Side-chain replacements in an antibody Fv against a bacterial acylphosphatase

The target is a bacterial acylphosphatase, a small enzyme that hydrolyses acyl phosphates. The site spans two helices and nearby loops and strands, mixing leucines with charged residues.

Target sequence: MDGSTRFLVSGKVQGVCFRAATRDEALRLGLRGHARNLPDGRVEVLAAGDSALIDRLAAWLRHGPPHARVDRVARSPADPGEAGADFSIG

Starting Fv: VH: QVQLVQSGAEVKKPGASVKVSCKAFGYTSTATFMHWVRQAPGQGLEWVGWILIKFGKTNYAQKFQGRVTMTRDTSISTAYMELSRLRSDDTAVYYCARSSRYYLTLAIWGQGTMVTVSS VL: DIQMTQSPSSVSASVGDRVTIACRASESIMKLLNWYQQRPGKAPQLLIYAASRLQSGVPSRFSGSGSGTDFTLTINSLQPEDFATYYCQQPYSRHHTFGGGTKLEIK

Modelled complex:
Amino acid sequence: MDGSTRFLVSGKVQGVCFRAATRDEALRLGLRGHARNLPDGRVEVLAAGDSALIDRLAAWLRHGPPHARVDRVARSPADPGEAGADFSIG
Amino acid sequence: QVQLVQSGAEVKKPGASVKVSCKAFGYTSTATFMHWVRQAPGQGLEWVGWILIKFGKTNYAQKFQGRVTMTRDTSISTAYMELSRLRSDDTAVYYCARSSRYYLTLAIWGQGTMVTVSS
Amino acid sequence: DIQMTQSPSSVSASVGDRVTIACRASESIMKLLNWYQQRPGKAPQLLIYAASRLQSGVPSRFSGSGSGTDFTLTINSLQPEDFATYYCQQPYSRHHTFGGGTKLEIK
């Protein structure tokens, strides 16, 4: 079952390789989308693909890479058309 | 159709190193992982590690940390696994494997490379 | 690392029998569990992924179920080609681990 989900990740998540680590995990899970720094200090993660694998990404985002501190992961449905064919960093 | 062809059998002495190659034929994406899995004679499958082909990032099972190195050469579609300081209990068939469309699976396997470590 | 425990380690059965093989994870892996078949002298072949999804080309007599820590592979109406060793494997964590295997032998 395919889906598309937006995650808004709060905490110490910029400048700690969070987007690169998210891309690597998303690629391991075969998910399309992106990880982007937002001006307010959060990271937006868009993930499209198998819904069970999106749920696995959600669980991973709660912890992130070793130097990140994740305070909150808010998720909402997203339009699959927002994701490109790959997983990018922006 | 993706196929994986591995280098031939190797006989090594304890303390030596071995480097096994795995060449991919057919359509392949570099945004994929190559896994290495070994099987000692009469034993089960043991995951050794993976390499993310596009970026060269690696992740190894704890028992192989410090002894295994996985690399790739994307220009010739080939992945490598090198195991150093060989011991007799490293005697095994070493497989390379990767996903097809469902990326958390090992859907495509090489034929295996027998590595024998004996004095 | 997440440890995967298979049971039984071996089972004897006849053509036409139904066999169930268990796999237990040391912590929850959600539904991220794969099953592989390995015939003697051959590389493993993927049977089932995501606990219950059949790989393309796999006969419908194979089925998988489970979630969390407890998983099963069921083979209905065994055929001669089904006598092999079966492995579960979790890709939930970055350290992908296999179960110890279950050898299915002709009675």

All structures are computed, and every effect on binding is a prediction drawn from them rather than a measurement. Binder residues are marked heavy or light and numbered sequentially along each chain; unmarked residues are the target's. Each design is built on the baseline, the best design so far.

The first design is heavy F33L + light Y92Q. Heavy F33 rests against L27 and R28, while light Y92 lies on R56 and makes backbone hydrogen bonds to R28 and R56. With this pair, the Fv is predicted to bind far less avidly. No reliable pose emerges, and the loss cannot be divided between the replacements.

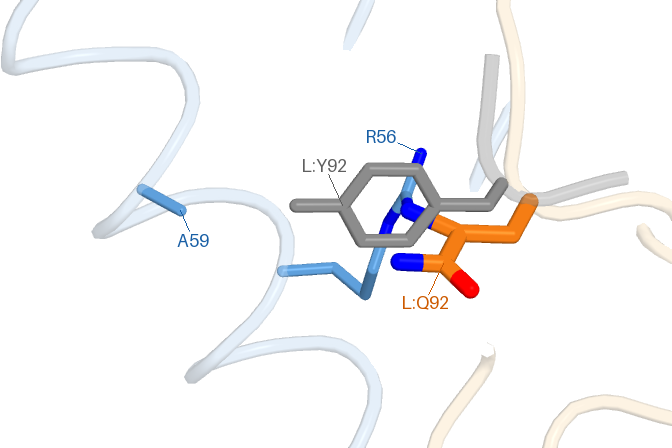
Light Y92Q near R56 and A59, with the old side chain gray, the new one orange and target residues blue. These views use one predicted model apiece and draw its polar contacts as dashes; only those that persist from model to model count as bonds in the text.

In light R94K + light H96Y, the outgoing arginine forms a salt bridge with E25 but lies against the like-charged R28, to which the histidine hydrogen-bonds. The variant gives a predicted affinity gain and becomes the baseline. Both new side chains only graze R28, while heavy Y102 gains packing on D50 and heavy L104 trades R28 for L53. Reduced repulsion or this repacking may help, but neither replacement is isolated.

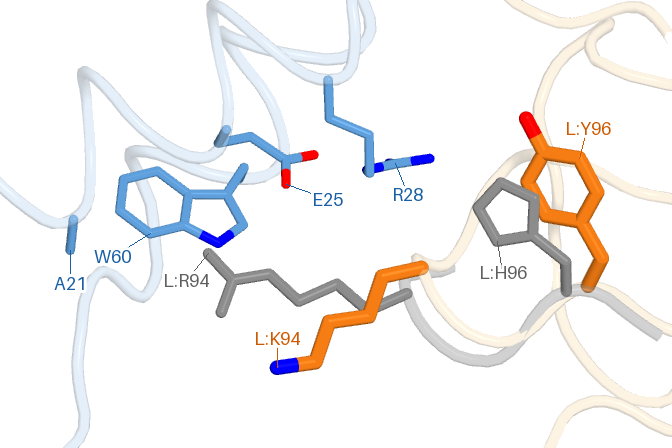
Light R94K + light H96Y with A21, E25, R28 and W60.

Light Y92R replaces the tyrosine lying on R56. Computed against the baseline, the outcome is strongly negative for binding. The Fv cannot be placed with confidence, plausibly because a positive charge now sits where the loop must approach R28 and R56.

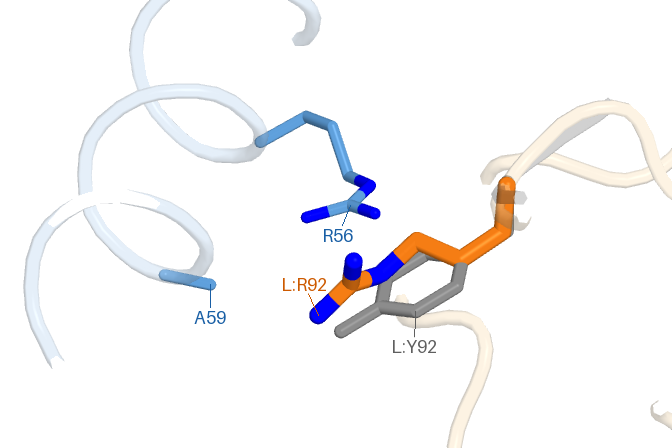
Light Y92R laid onto the earlier pose, beside R56 and A59.

Light K94Y changes a lysine that only brushes R28. Once it is made, binding is expected to decrease relative to the baseline. The tyrosine does pack against R28, so the contacts do not explain the loss.

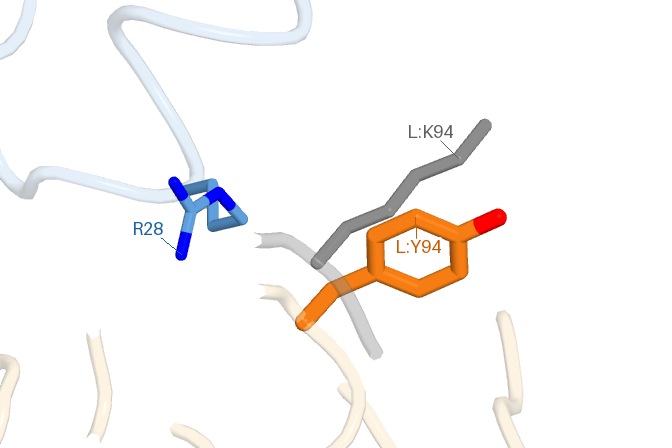
Light K94Y beside R28.

Heavy F33I + light L32Q alters the ring on L27 and R28 and the leucine on R56. When this is tried, modelled binding drops sharply, with no dependable pose. Both replacements may cost nonpolar packing, though their shares are unknown.

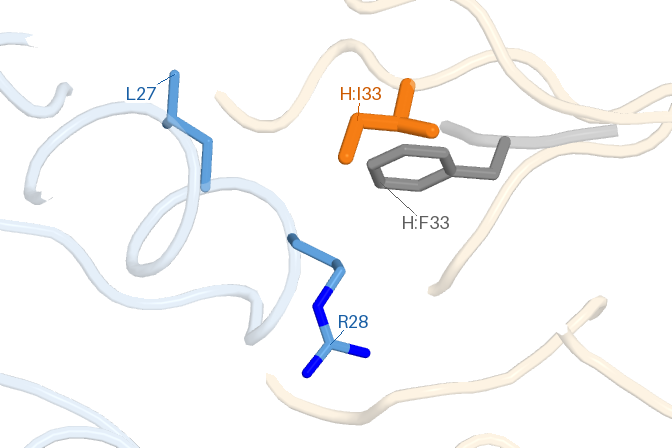
Heavy F33I with L27 and R28.

Light R53Y replaces the salt-bridge partner of D50. Set against the baseline, the variant is predicted to bind more weakly. The tyrosine finds no lasting contact, and heavy Y102 also leaves D50. Losing the charge pair is the likely cost.

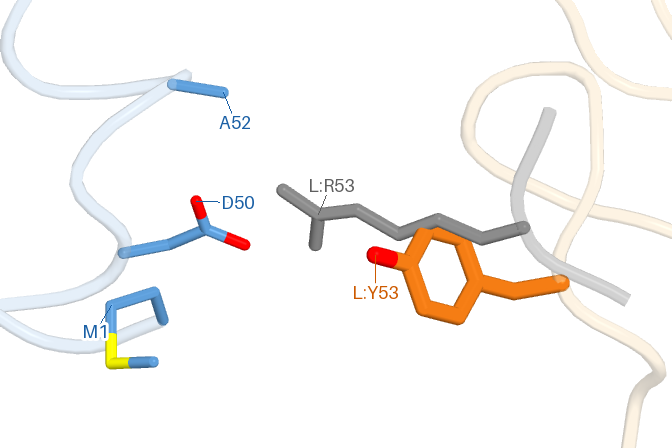
Light R53Y near M1, D50 and A52.

Light Y92Q now comes alone, again replacing the tyrosine that covers R56 and bonds through its backbone to R28 and R56. With it, the Fv is expected to bind much less avidly. No convincing pose forms even with heavy F33 intact. A flexible glutamine may fail to hold the loop where its backbone can meet both arginines.

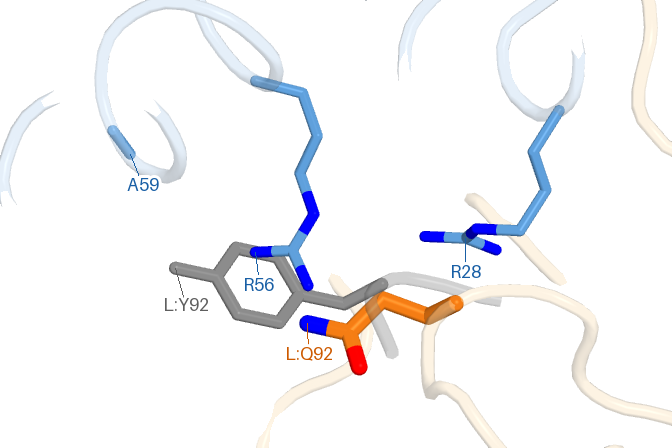
Light Y92Q with R28, R56 and A59.

Heavy L104P changes a CDR-H3 leucine touching L29 and L53. The result is a large gain in predicted affinity, and a new baseline. Proline keeps both contacts, but the pose shifts: heavy Y103 and light L32 settle on L53 and heavy F55 on R23, while heavy Y102 leaves D50 and L53 and heavy Y103 leaves L29. Proline is compact, nonpolar and restricts the backbone, so it may fix the loop in a shape that suits this leucine patch.

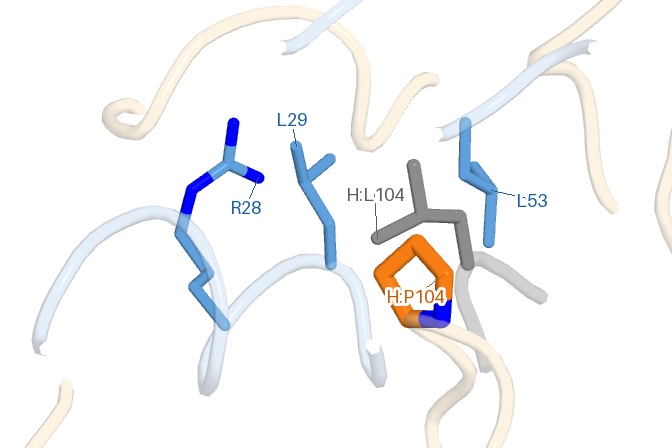
Heavy L104P with R28, L29 and L53.

Light R53F + light K94Q replaces the arginine paired with D50 and the lysine now resting on R28. Computed against the baseline, the outcome is about flat, and neither is kept. The phenylalanine makes no stable contact, the glutamine stays on R28 and hydrogen-bonds to E25, and heavy K57 loses its salt bridge with D24. Gains and losses may cancel.

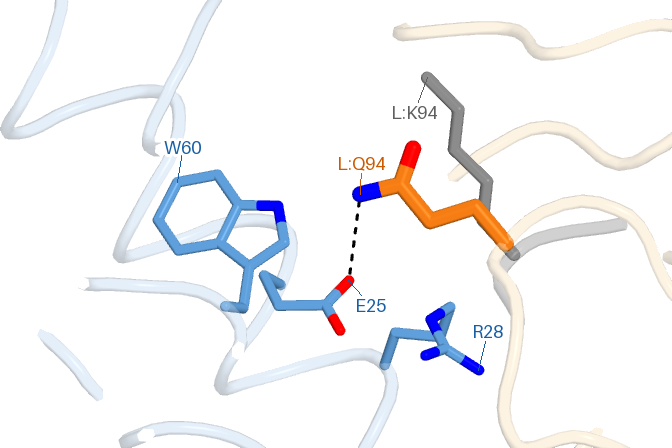
Light K94Q with E25, R28 and W60.

Heavy S99Q + light K94R changes a serine with no steady contact and the same lysine on R28. With both in place, binding is expected to increase, and this becomes the baseline. The glutamine hydrogen-bonds to the backbone of R28, and the restored arginine pairs with E25 despite the nearby charge of R28. Heavy K54 loses its salt bridge with D86, and light M30 moves from D55 and R56 to A52. Either new polar contact could account for the gain.

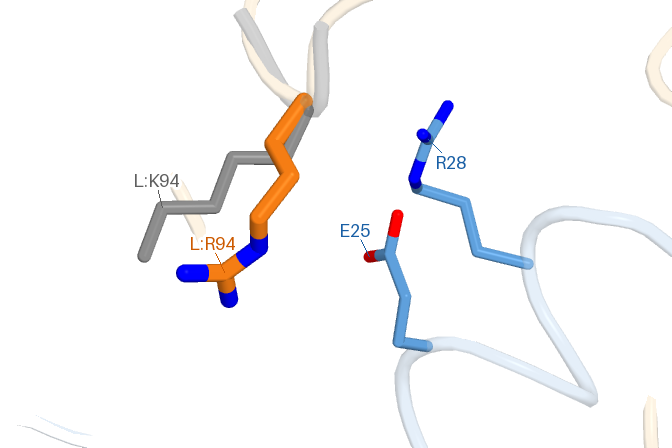
Light K94R with E25 and R28.

Heavy Y102G + light R94Y replaces a tyrosine now lying on R32 and the arginine paired with E25. When the pair is tried, modelled binding falls steeply. The glycine only skims L29, G30 and L53, and the new tyrosine touches E25 and R28 without a salt bridge. Heavy W50 also loses R28, and heavy R101 its bond to A85. Lost packing and lost charge pairing probably both matter.

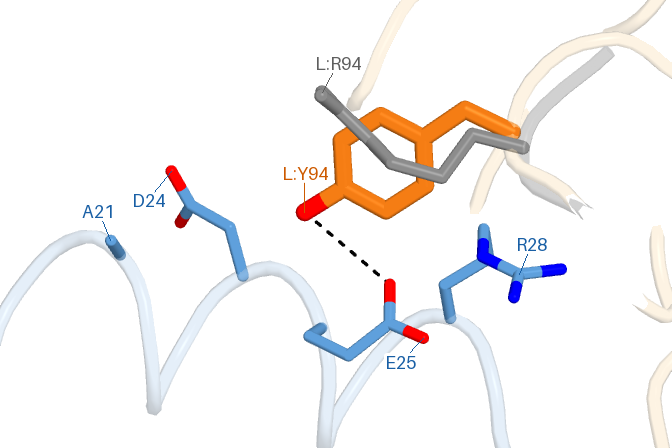
Light R94Y with A21, D24, E25 and R28.

Heavy F55D + light Y92N replaces the rings on R23 and R56, respectively. Compared with the baseline, this variant is the weaker binder by prediction. The aspartate pairs with R23 but sits near the like-charged D24, and heavy W50 and heavy L52 lose their packing. The asparagine keeps the backbone bonds and the contact with R56, adding a hydrogen bond to it. This short amide seems better tolerated than glutamine, though it is not tested alone.

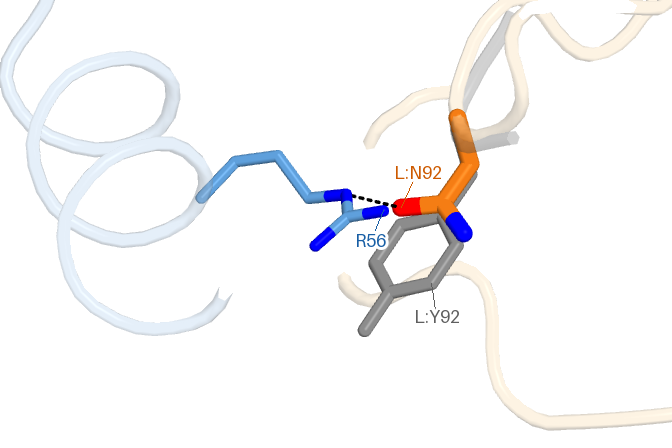
Light Y92N beside R56.

Heavy L52K + heavy P104W changes the leucine on D24 and L27 and the proline on L53. With these, the Fv is predicted to bind far less avidly, and no trustworthy pose remains. Tryptophan may be too bulky for the proline's place, and lysine may suit L27 poorly.

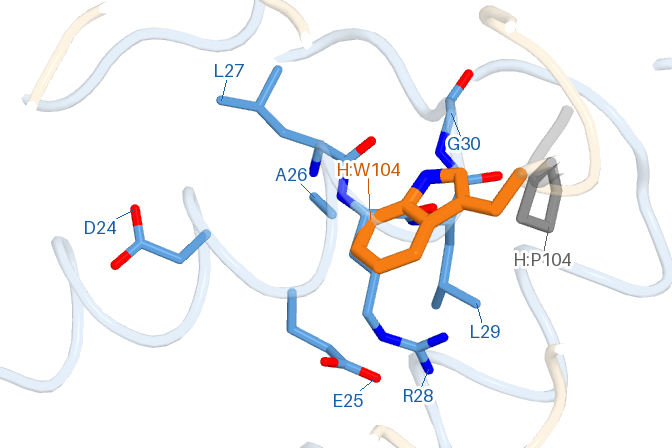
Heavy P104W laid onto the earlier pose, alongside D24 through G30.

In heavy R101K + light Y92R, the outgoing arginine hydrogen-bonds to the backbone of A85 and the tyrosine covers R56. The variant shows a large predicted affinity loss and no settled pose. Light Y92R did as much alone, so little can be said about the lysine.

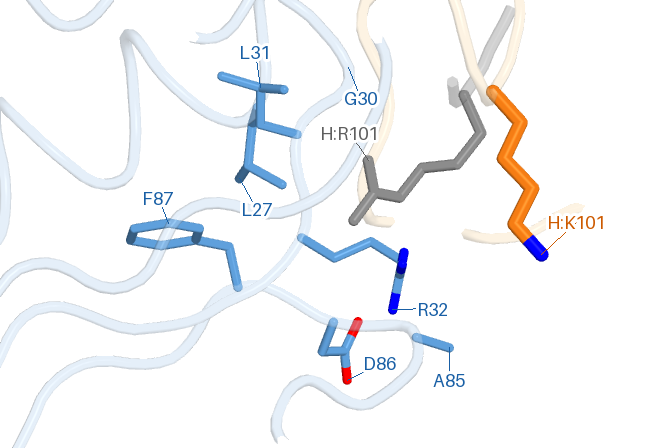
Heavy R101K laid onto the earlier pose, near R32, A85, D86 and F87.

Heavy A31D + heavy P104D replaces an alanine grazing L27 and the proline on L53. Computed against the baseline, the outcome is strongly negative. Heavy D31 meets L27, heavy D104 scarcely reaches R28, L29 and L53, and heavy W50 and heavy L52 lose their packing. Carboxylates probably pay to shed water beside these leucines and get little back.

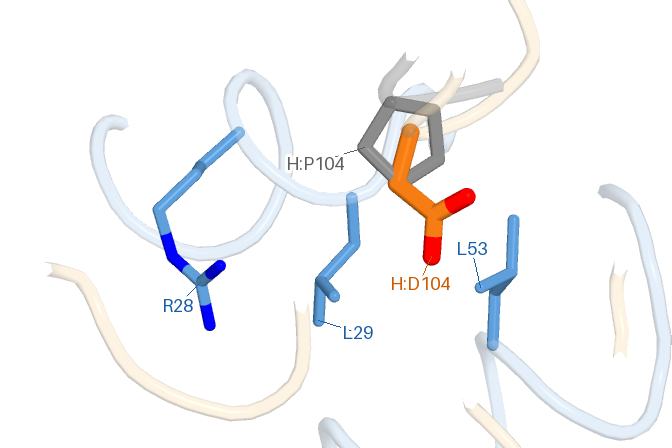
Heavy P104D with R28, L29 and L53.

The best design overall is heavy S99Q + heavy L104P + light H96Y, with light R94 back as it began. It has a confidently modelled interface and is predicted to bind far better than the start.

Final Fv: VH: QVQLVQSGAEVKKPGASVKVSCKAFGYTSTATFMHWVRQAPGQGLEWVGWILIKFGKTNYAQKFQGRVTMTRDTSISTAYMELSRLRSDDTAVYYCARQSRYYPTLAIWGQGTMVTVSS VL: DIQMTQSPSSVSASVGDRVTIACRASESIMKLLNWYQQRPGKAPQLLIYAASRLQSGVPSRFSGSGSGTDFTLTINSLQPEDFATYYCQQPYSRHYTFGGGTKLEIK

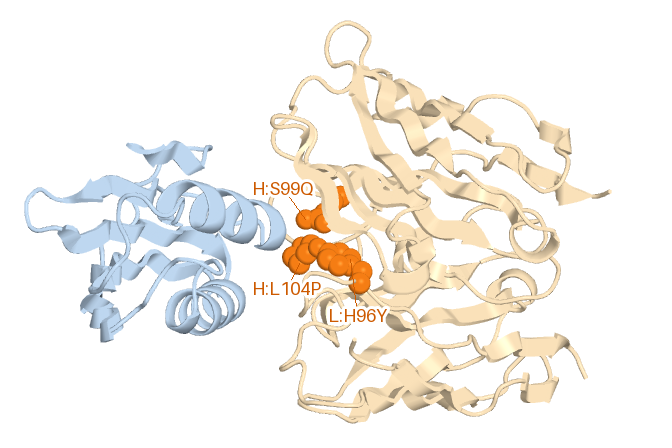
The final complex, with the target pale blue, the binder pale orange and side chains that differ from the start as orange spheres.

The predictions favor a binder that surrounds R28, with backbone hydrogen bonds from light P91, light Y92 and light S93, further bonds from heavy Q99 and light Y96, and aromatic packing from heavy F33 and heavy W50. They favor tyrosine at light 92 against R56, proline at heavy 104 against L53, and nonpolar support from heavy L52, heavy Y103 and light L32. Arginines at light 53 and light 94 suit D50 and E25, although a design lacking both matched its baseline.

The clearest things to avoid are glutamine or arginine at light 92 and tyrosine at light 53 or light 94. On the weaker evidence of paired replacements, the predictions also disfavor removing the rings of heavy F33 or heavy Y102, adding bulk at heavy 104, and placing charge against the target's leucines.